User: The target is a DUF1652 domain-containing protein from the Pseudomonas syringae group.

Target sequence: MYSKPDLQRVLETAFLPSRCECVIAGETFSVKLFNPESGDIELYVTGMPLSDLASSRSIAHLVLSLREQRDLMAKMELSMRRLA

Starting binder sequence: SEESEEERRKLEELQQPQTNSFLAFVQVVEEKDEDEEEAVDEAFEVYLKSEAEYLEQVEKLLQQQ

Backbone model:
């Protein structure tokens, strides 16, 4: 099992250029991603089981899943701006 | 400032190798079966060292303005 500082560092650099704030509390964790230019929240997921960070393989899958969710939210936001 | 903007661009250019380092780790994850977890763990440790070096380089650039 990796240390909390290692996990936090991994999560905080895994979503560049987005800035990441992560909190590991008890048996769950949260990730909040910010647009580096505007500071707007790009994605906020809470209550994820800490078991998603239990192995290097699970960490890879977790990060890829969150990147996909961030990209989807960005596409939805762009589409709404065009309709305005 | 214009000087801060230039250094910000240099910092952003460092981000691409870090992203590539993560993607290289992911390729190992995809290549190795579940009974090869030690190889995946080893690749992740290599990635962690690259990440630490990246963060150190970013810190030096920000402090040496």
């Amino acid at each position: 099992m990796y240390s909390k500082p290692d996990l936090q560092r991994v999560l905080e650099t895994a979503f560049l250029p987005s800035r990441c704030e992560c909190v590991i509390a008890g048996e769950t964790f949260s990730v909040k991603l910010f647009n580096p230019e505007s500071g707007d929240i790009e994605l906020y997921v809470t209550g994820m089981p800490l078991s998603d960070l239990a192995s290097s393989r699970s960490i890879a899958h977790l990060v890829l899943s969150l990147r996909e969710q961030r990209d989807l939210m960005a596409k939805m936001e762009l589409s709404m701006r065009r309709l305005a | 400032s214009e000087e801060s903007e230039e250094e910000r661009r240099k910092l952003e250019e460092l981000q691409q190798p870090q992203t590539n380092s993560f993607l290289a780790f992911v390729q190992v994850v995809e290549e190795k079966d579940e009974d090869e977890e030690e190889a995946v763990d080893e690749a992740f440790e290599v990635y962690l060292k690259s990440e630490a070096e990246y963060l150190e380089q970013v810190e030096k650039l920000l402090q040496q303005q």

Advisor: All the structures and binding outcomes here are computed predictions, not measurements.

User: I only have budget for variants that improve predicted binding. Does changing the binder's T to F at position 19 and V to D at 40 qualify? T19, in helix 1, grazes target L16, while V40, in helix 2, rests against target S56 and R57.

Advisor: It doesn't; predicted binding drops sharply, so the starting design remains the template. No reliable pose emerges. Aspartate may be costly to bury where valine sat, or phenylalanine may be too bulky beside target L16.

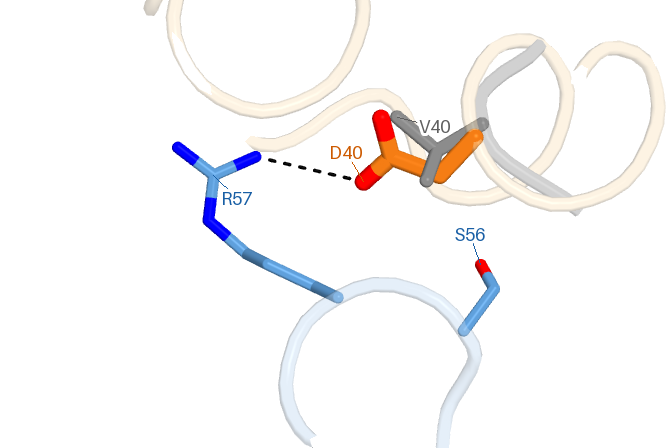
The V to D edit at binder position 40 near target S56 and R57, with the old side chain gray, the new one orange and target residues blue. In every panel, a dashed line is a polar contact in that particular model; a bond that most other predictions lack is treated as absent in the text.

User: Does predicted affinity rise or fall with Q to H at position 15, E to R at 45 and E to Q at 51? Binder Q15 brushes target L16 and P17, and E45 brushes target Y2. E51 packs against target R9, V10 and T13, with a salt bridge to R9 and a hydrogen bond to T13.

Advisor: Neither; predicted affinity is about level, and the template stays. Binder H15 and R45 make no lasting contact. Q51 loses the salt bridge but lies against target T13 and hydrogen-bonds to its backbone, suggesting that this position can do without a charge.

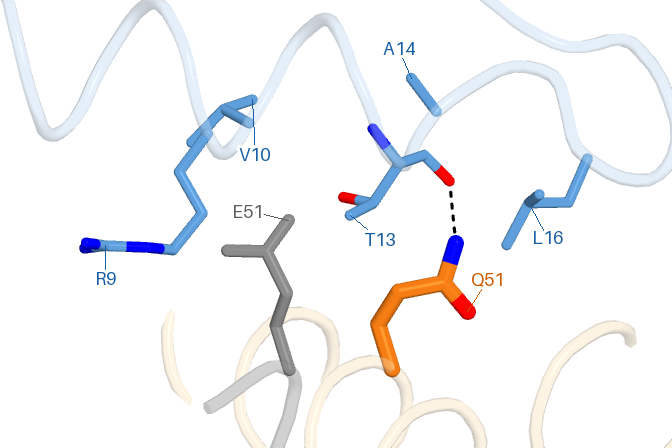
The E to Q edit at position 51, with target R9, V10, T13, A14 and L16.

User: If my goal is tighter predicted binding, is a variant with E to A at position 13, E to D at 37 and A to I at 39 worth synthesizing? Of these, only E37 in helix 2 engages the target, through packing and a salt bridge with R57.

Advisor: Yes, likely worth it: predicted binding improves, and this becomes the template. The shorter D37 keeps the salt bridge, while A13 and I39 stay off the target. Binder E34 now packs against target R57, and binder Y54 against target T13. The helices may settle more snugly, though no single edit can take the credit.

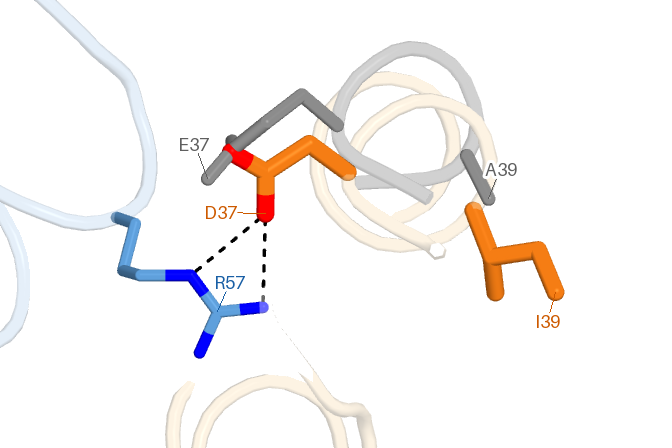
The edits E to D at position 37 and A to I at 39, with target R57.

User: If we introduce E to T at position 12, Q to K at 15 and D to E at 33, should we expect improvement? Binder E12 has no stable contact, Q15 leans on target L16, and D33, in the loop, makes a backbone hydrogen bond to target R57.

Advisor: No, expect a steep decline; the template stands. T12 stays off the target, and K15 and E33 preserve the old contacts. Binder E51 regains its salt bridge to target R9, while binder F22 loses touch with target R67. These small shifts don't explain so large a drop.

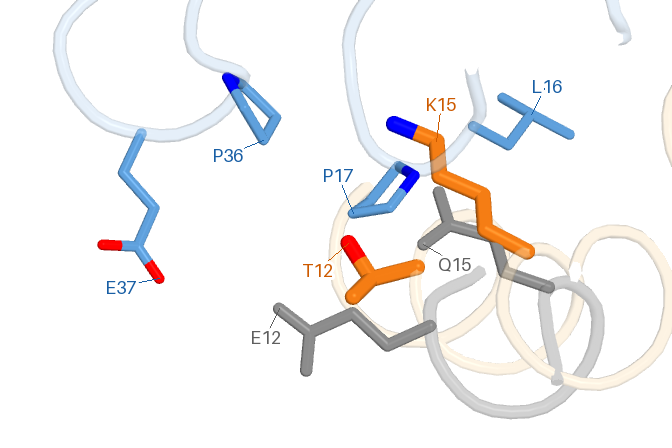
The edits Q to K at position 15 and E to T at 12, with target L16, P17, P36 and E37.

User: Does E to S at position 12, F to L at 25 and K to P at 32 earn a place in my budget? Binder E12 is off the interface, F25 in helix 1 covers target S56 and A60, and K32 in the loop has a backbone hydrogen bond to target R57.

Advisor: It doesn't; predicted binding is much weaker, and the edits are dropped. The binder has no dependable placement. Leucine may cover those small target residues less well than a broad ring, or proline may distort the loop.

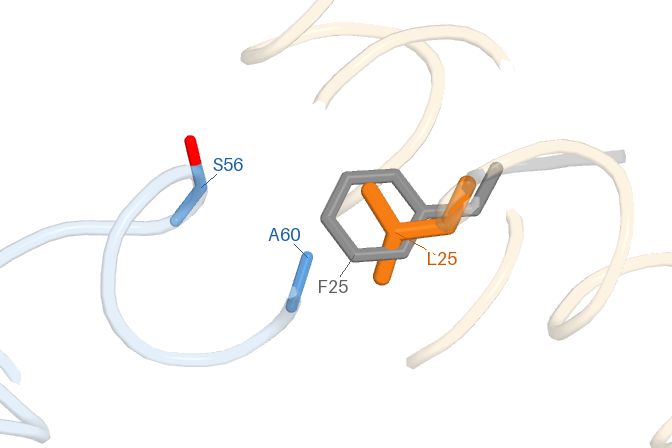
The F to L edit at position 25, overlaid on the template's pose, with target S56 and A60.

User: Is computed affinity gained or lost with D to P at position 33 and D to N at 41? Binder D33 has its backbone bond to target R57, and D41 in helix 2 hydrogen-bonds to target S56.

Advisor: The prediction is a large loss, so the template is unchanged. Both hydrogen bonds survive, leaving no clear explanation in the contacts. Two negative charges do disappear near target R57, which could weaken the attraction.

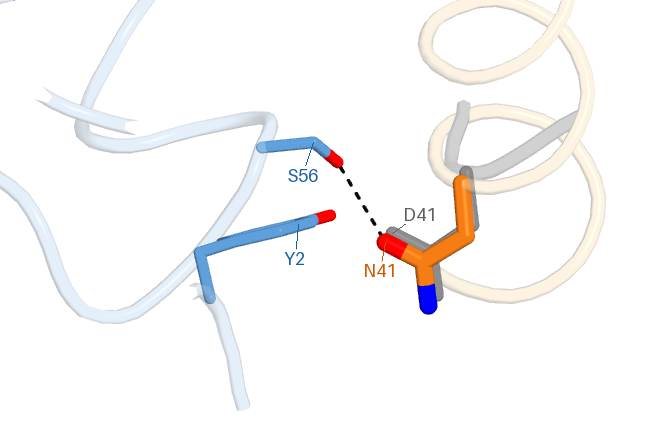
The D to N edit at position 41, with target Y2 and S56.

User: Is Q to N at position 18, D to E at 37 and Y to F at 47 worth making? Binder Q18 rests on target L16, D37 pairs with target R57, and Y47 skims target V10, T13 and A14.

Advisor: No, it is predicted to bind far worse, and we keep the template. The modelled pose is unreliable. Glutamate at 37 was tolerated in the starting design, so suspicion falls more on the shorter side chain at 18 or the missing hydroxyl at 47.

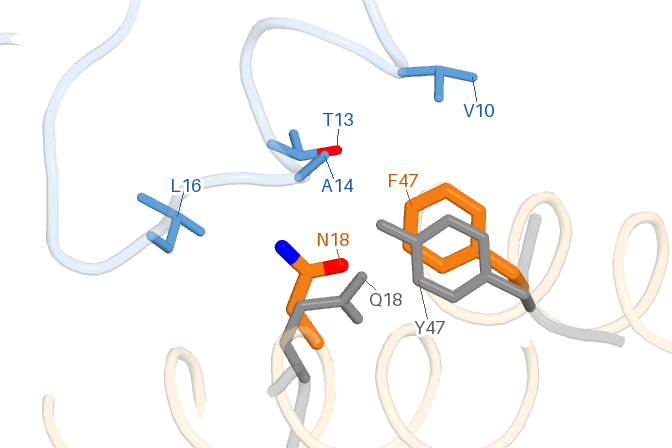
The edits Q to N at position 18 and Y to F at 47, with target V10, T13, A14 and L16.

User: Should we expect improvement from Q to L at position 18, K to D at 32 and F to E at 44? Binder Q18 touches target L16, and K32 bonds to target R57. F44, in helix 2, nestles among target Y2, V10, S56 and I59.

Advisor: No, expect a decline; the template stays. The binder adopts a different pose, with L18 on target V10 and D32 out of contact. E44 hydrogen-bonds to target S56 and forms a salt bridge with R57. These polar contacts probably cannot replace a ring filling a largely hydrophobic patch.

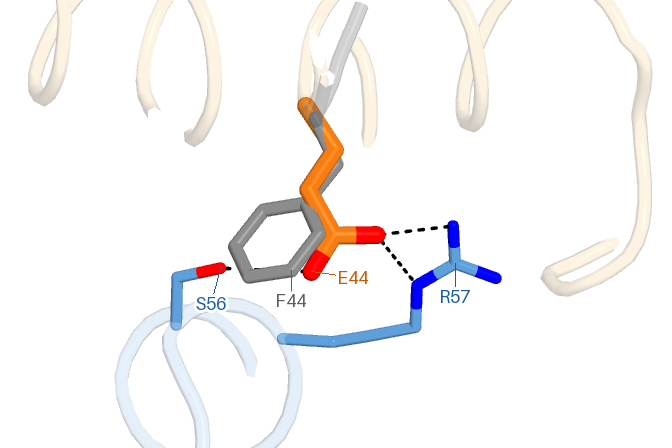
The F to E edit at position 44, with the old binder overlaid on the new pose, and target S56 and R57.

User: Does T to I at position 19 with V to S at 26 qualify for my budget? Both sit in helix 1, where T19 only grazes target L16 and V26 packs against target L64.

Advisor: It qualifies; predicted binding goes up, making this the new template. I19 packs properly against target L16, while S26 still meets target L64, now joined by binder F22. Isoleucine plausibly suits its leucine neighbour better than polar threonine, and the small serine may let F22 settle closer.

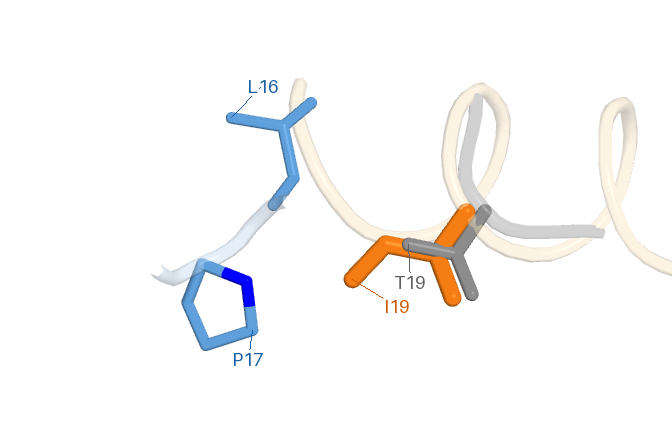
The T to I edit at position 19, with target L16 and P17.

User: Which way does modelled affinity move with E to P at position 5, Q to N at 18 and K to L at 32? Binder E5 makes no lasting contact, Q18 lies on target L16, and K32 has its backbone bond to target R57.

Advisor: It is predicted to fall, so the template holds. P5 stays off the target and L32 keeps the bond. N18 leaves target L16 and only brushes T13, and binder V40 loses target S56. Asparagine may be too short to reach the leucine.

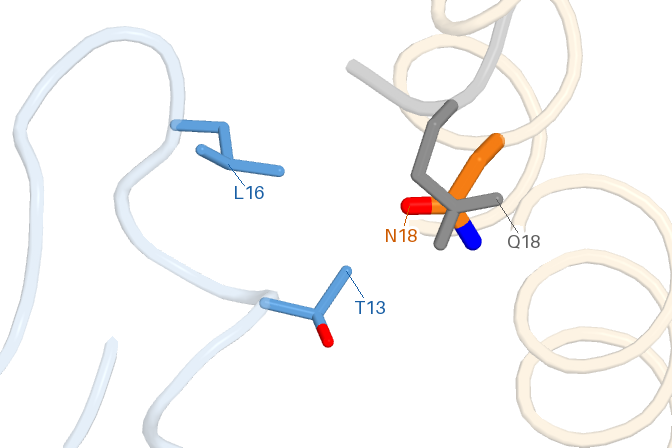
The Q to N edit at position 18, with target T13 and L16.

User: Would you synthesize Q to F at position 15, V to L at 29 and E to H at 51? Binder Q15 touches target L16. V29 sits on target A60, with a backbone hydrogen bond to R57. E51 packs against target R9, V10 and T13, hydrogen-bonding to the latter two.

Advisor: No, it is expected to bind much worse, and the template remains. No trustworthy pose is found. Each edit adds bulk at a contact, so crowding is plausible, but the culprit is unclear.

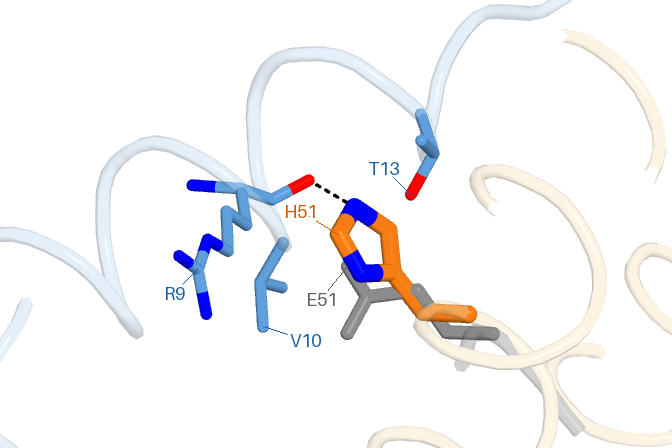
The E to H edit at position 51, with target R9, V10 and T13.

User: With Y to A at position 47, Y to N at 54 and L to W at 55, should the binder improve? Along helix 2, Y47 skims target T13 and A14, Y54 packs against target L16, and L55 against target R9 and T13.

Advisor: No, expect a large decline; none of these is kept. The binder cannot be placed with confidence. Removing two rings probably strips away packing surface, and tryptophan may not fit where leucine did.

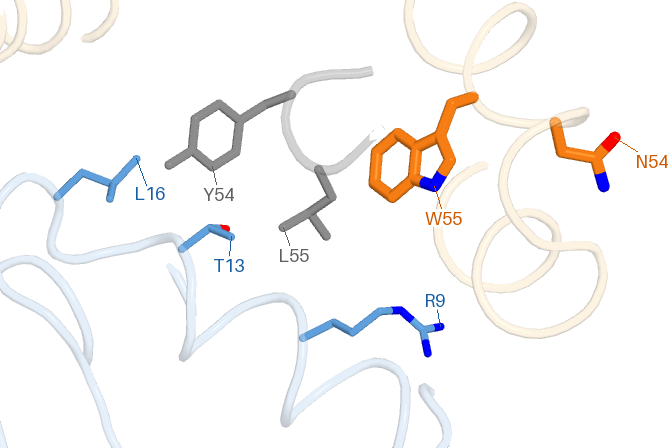
The edits L to W at position 55 and Y to N at 54, overlaid on the template's pose, with target R9, T13 and L16.

User: Can my budget justify D to P at position 33, E to D at 34 and F to V at 44? The loop's D33 and E34 both contact target R57, and F44 sits among target Y2, V10, S56 and I59.

Advisor: It can't; predicted binding falls steeply, and the template stays. No convincing pose appears. Valine is hydrophobic but probably too small to span those four residues, although the loop edits may contribute.

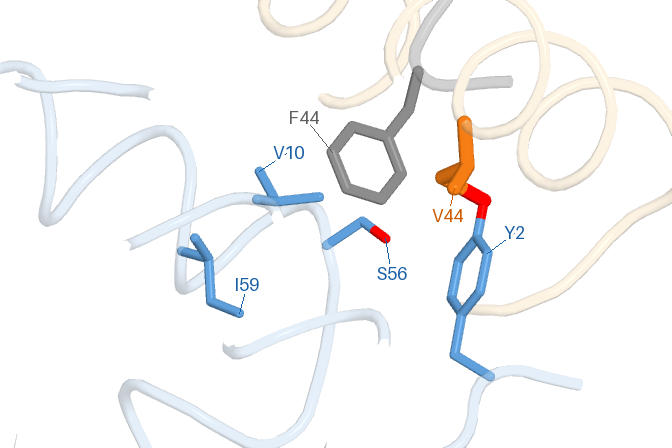
The F to V edit at position 44, with target Y2, V10, S56 and I59.

User: Do we gain or lose predicted affinity with Q to E at position 15, E to A at 45 and E to V at 51? Binder Q15 rests on target L16, E45 has no steady partner, and E51 packs and hydrogen-bonds along the target's R9, V10 and T13 stretch.

Advisor: We gain predicted affinity, and this becomes the template. E15 still touches target L16, and A45 makes no contact. V51 gives up the hydrogen bonds but packs against target R9 and T13. Binder Y47 now meets target V10, and binder L48 meets target D6. Compact valine may let helix 2 lie closer, though its effect isn't isolated.

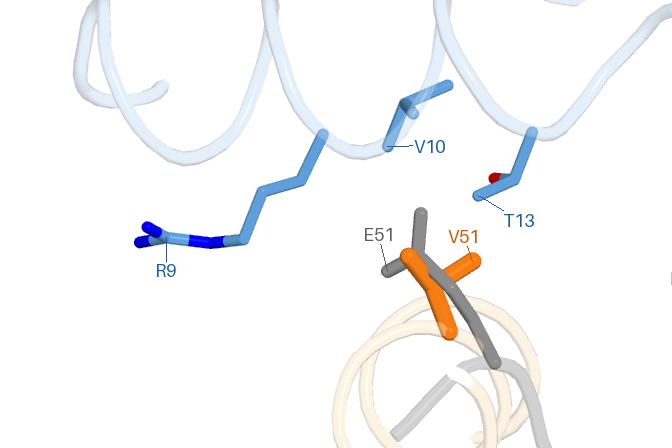
The E to V edit at position 51, with target R9, V10 and T13.

User: Is L to K at position 11, L to E at 23 and S to A at 26 worth synthesizing? In helix 1, L11 is off the interface, L23 brushes target R67, and S26 rests on target L64.

Advisor: Probably not; predicted binding looks unchanged, so we keep the template. K11 makes no contact, E23 forms a salt bridge with target R67, and A26 only grazes target L64. The bridge may be too exposed to add much, or the looser packing may offset it.

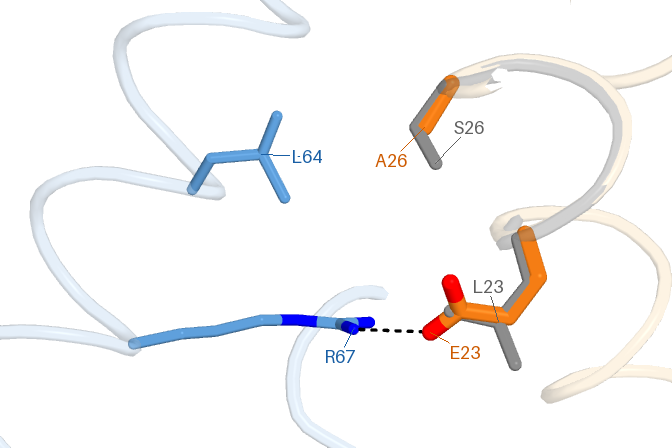
The edits L to E at position 23 and S to A at 26, with target L64 and R67.

User: Should Q to N at position 18, D to P at 33 and Y to H at 47 improve things? Binder Q18, D33 and Y47 contact target L16, R57 and V10, respectively.

Advisor: No, predicted binding is much weaker; the template stands. The pose is uncertain. Asparagine again shortens the reach toward target L16, and histidine is smaller and more polar than tyrosine, so it may suit target V10 poorly.

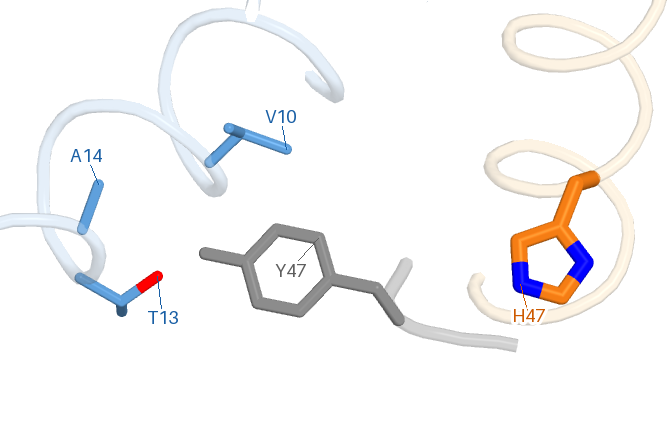
The Y to H edit at position 47, overlaid on the template's pose, with target V10, T13 and A14.

User: Does E to P at position 5, K to L at 32 and D to P at 33 qualify for funding? Binder E5 is off the interface, while K32 and D33 make backbone hydrogen bonds to target R57.

Advisor: It doesn't; predicted binding is flat, and the template stays. P5 makes no contact and both bonds persist, though binder V40 loses target S56. Backbone bonds can evidently tolerate different side chains. This hints that the earlier declines involving these edits owe more to their companions, such as N18 or N41, although the templates differ.

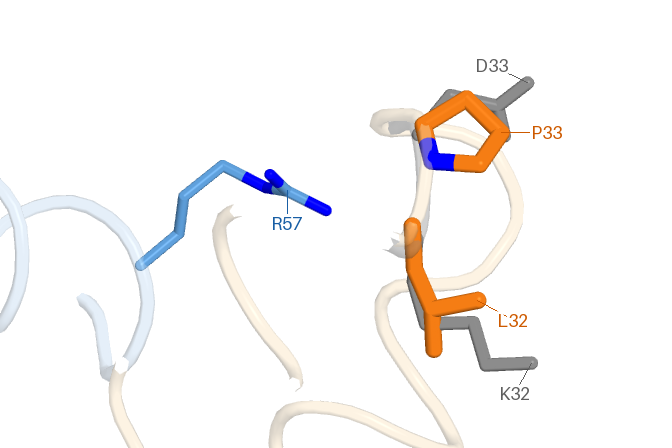
The edits K to L at position 32 and D to P at 33, with target R57.

User: Does computed affinity rise or fall with Y to T at position 47, L to M at 48 and Y to F at 54? Binder Y47 packs against target V10, L48 against target D6, and Y54 against target T13 and L16.

Advisor: It is predicted to fall sharply, leaving the template in place. No credible pose emerges. Threonine probably cannot match the reach of tyrosine at 47, though the other two edits may also matter.

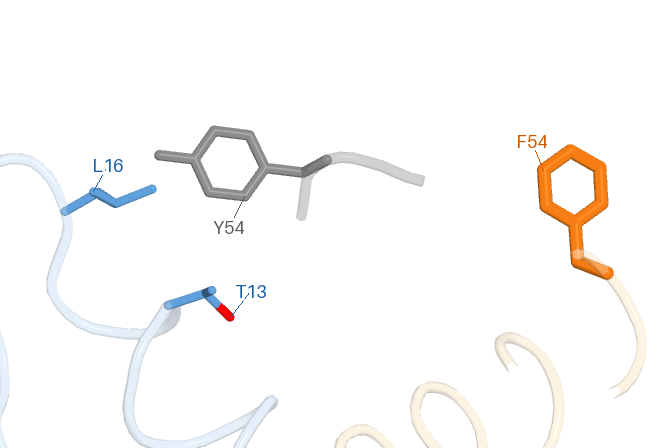
The Y to F edit at position 54, overlaid on the template's pose, with target T13 and L16.

User: Which design is best overall, and what does this target want?

Advisor: The best is the current template, predicted to bind far better than the start, with a confidently modelled interface. Its edited residues are A13, E15, I19, S26, D37, I39, A45 and V51.

Final binder sequence: SEESEEERRKLEALEQPQINSFLAFSQVVEEKDEDEDEIVDEAFAVYLKSVAEYLEQVEKLLQQQ

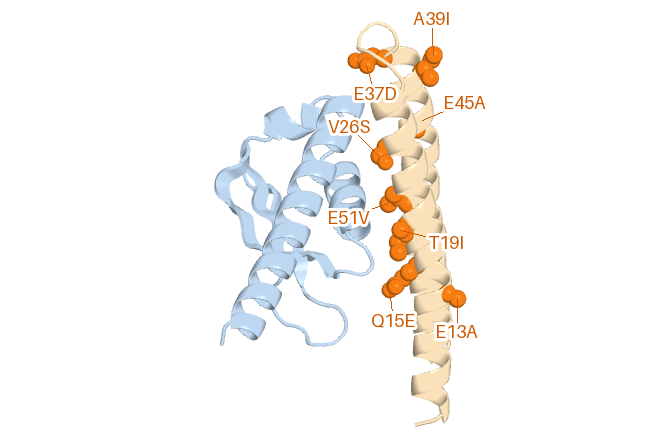
The whole final complex, with the target pale blue, the binder pale orange and side chains that differ from the start as orange spheres.

The predictions favor broad, mostly hydrophobic packing by both binder helices. Helix 1 places F22 on target V63, L64 and R67, F25 and V29 on target A60, and Q18 and I19 on target L16. Helix 2 needs a large ring at 44 for target Y2, V10, S56 and I59. It also does best with tyrosines at 47 and 54, and with V51 and L55 against target R9 and T13.

Around target R57, the predictions favor an acidic residue at binder position 37, backbone hydrogen bonds from 29, 32 and 33, and valine at 40, with D41 bonding to target S56.

They disfavor shortening Q18, replacing F25, F44, Y47 or Y54, and putting a charge at 40, although these edits always come with others. Salt bridges to target R9 or R67 appear optional, and seem to count for less than a close fit.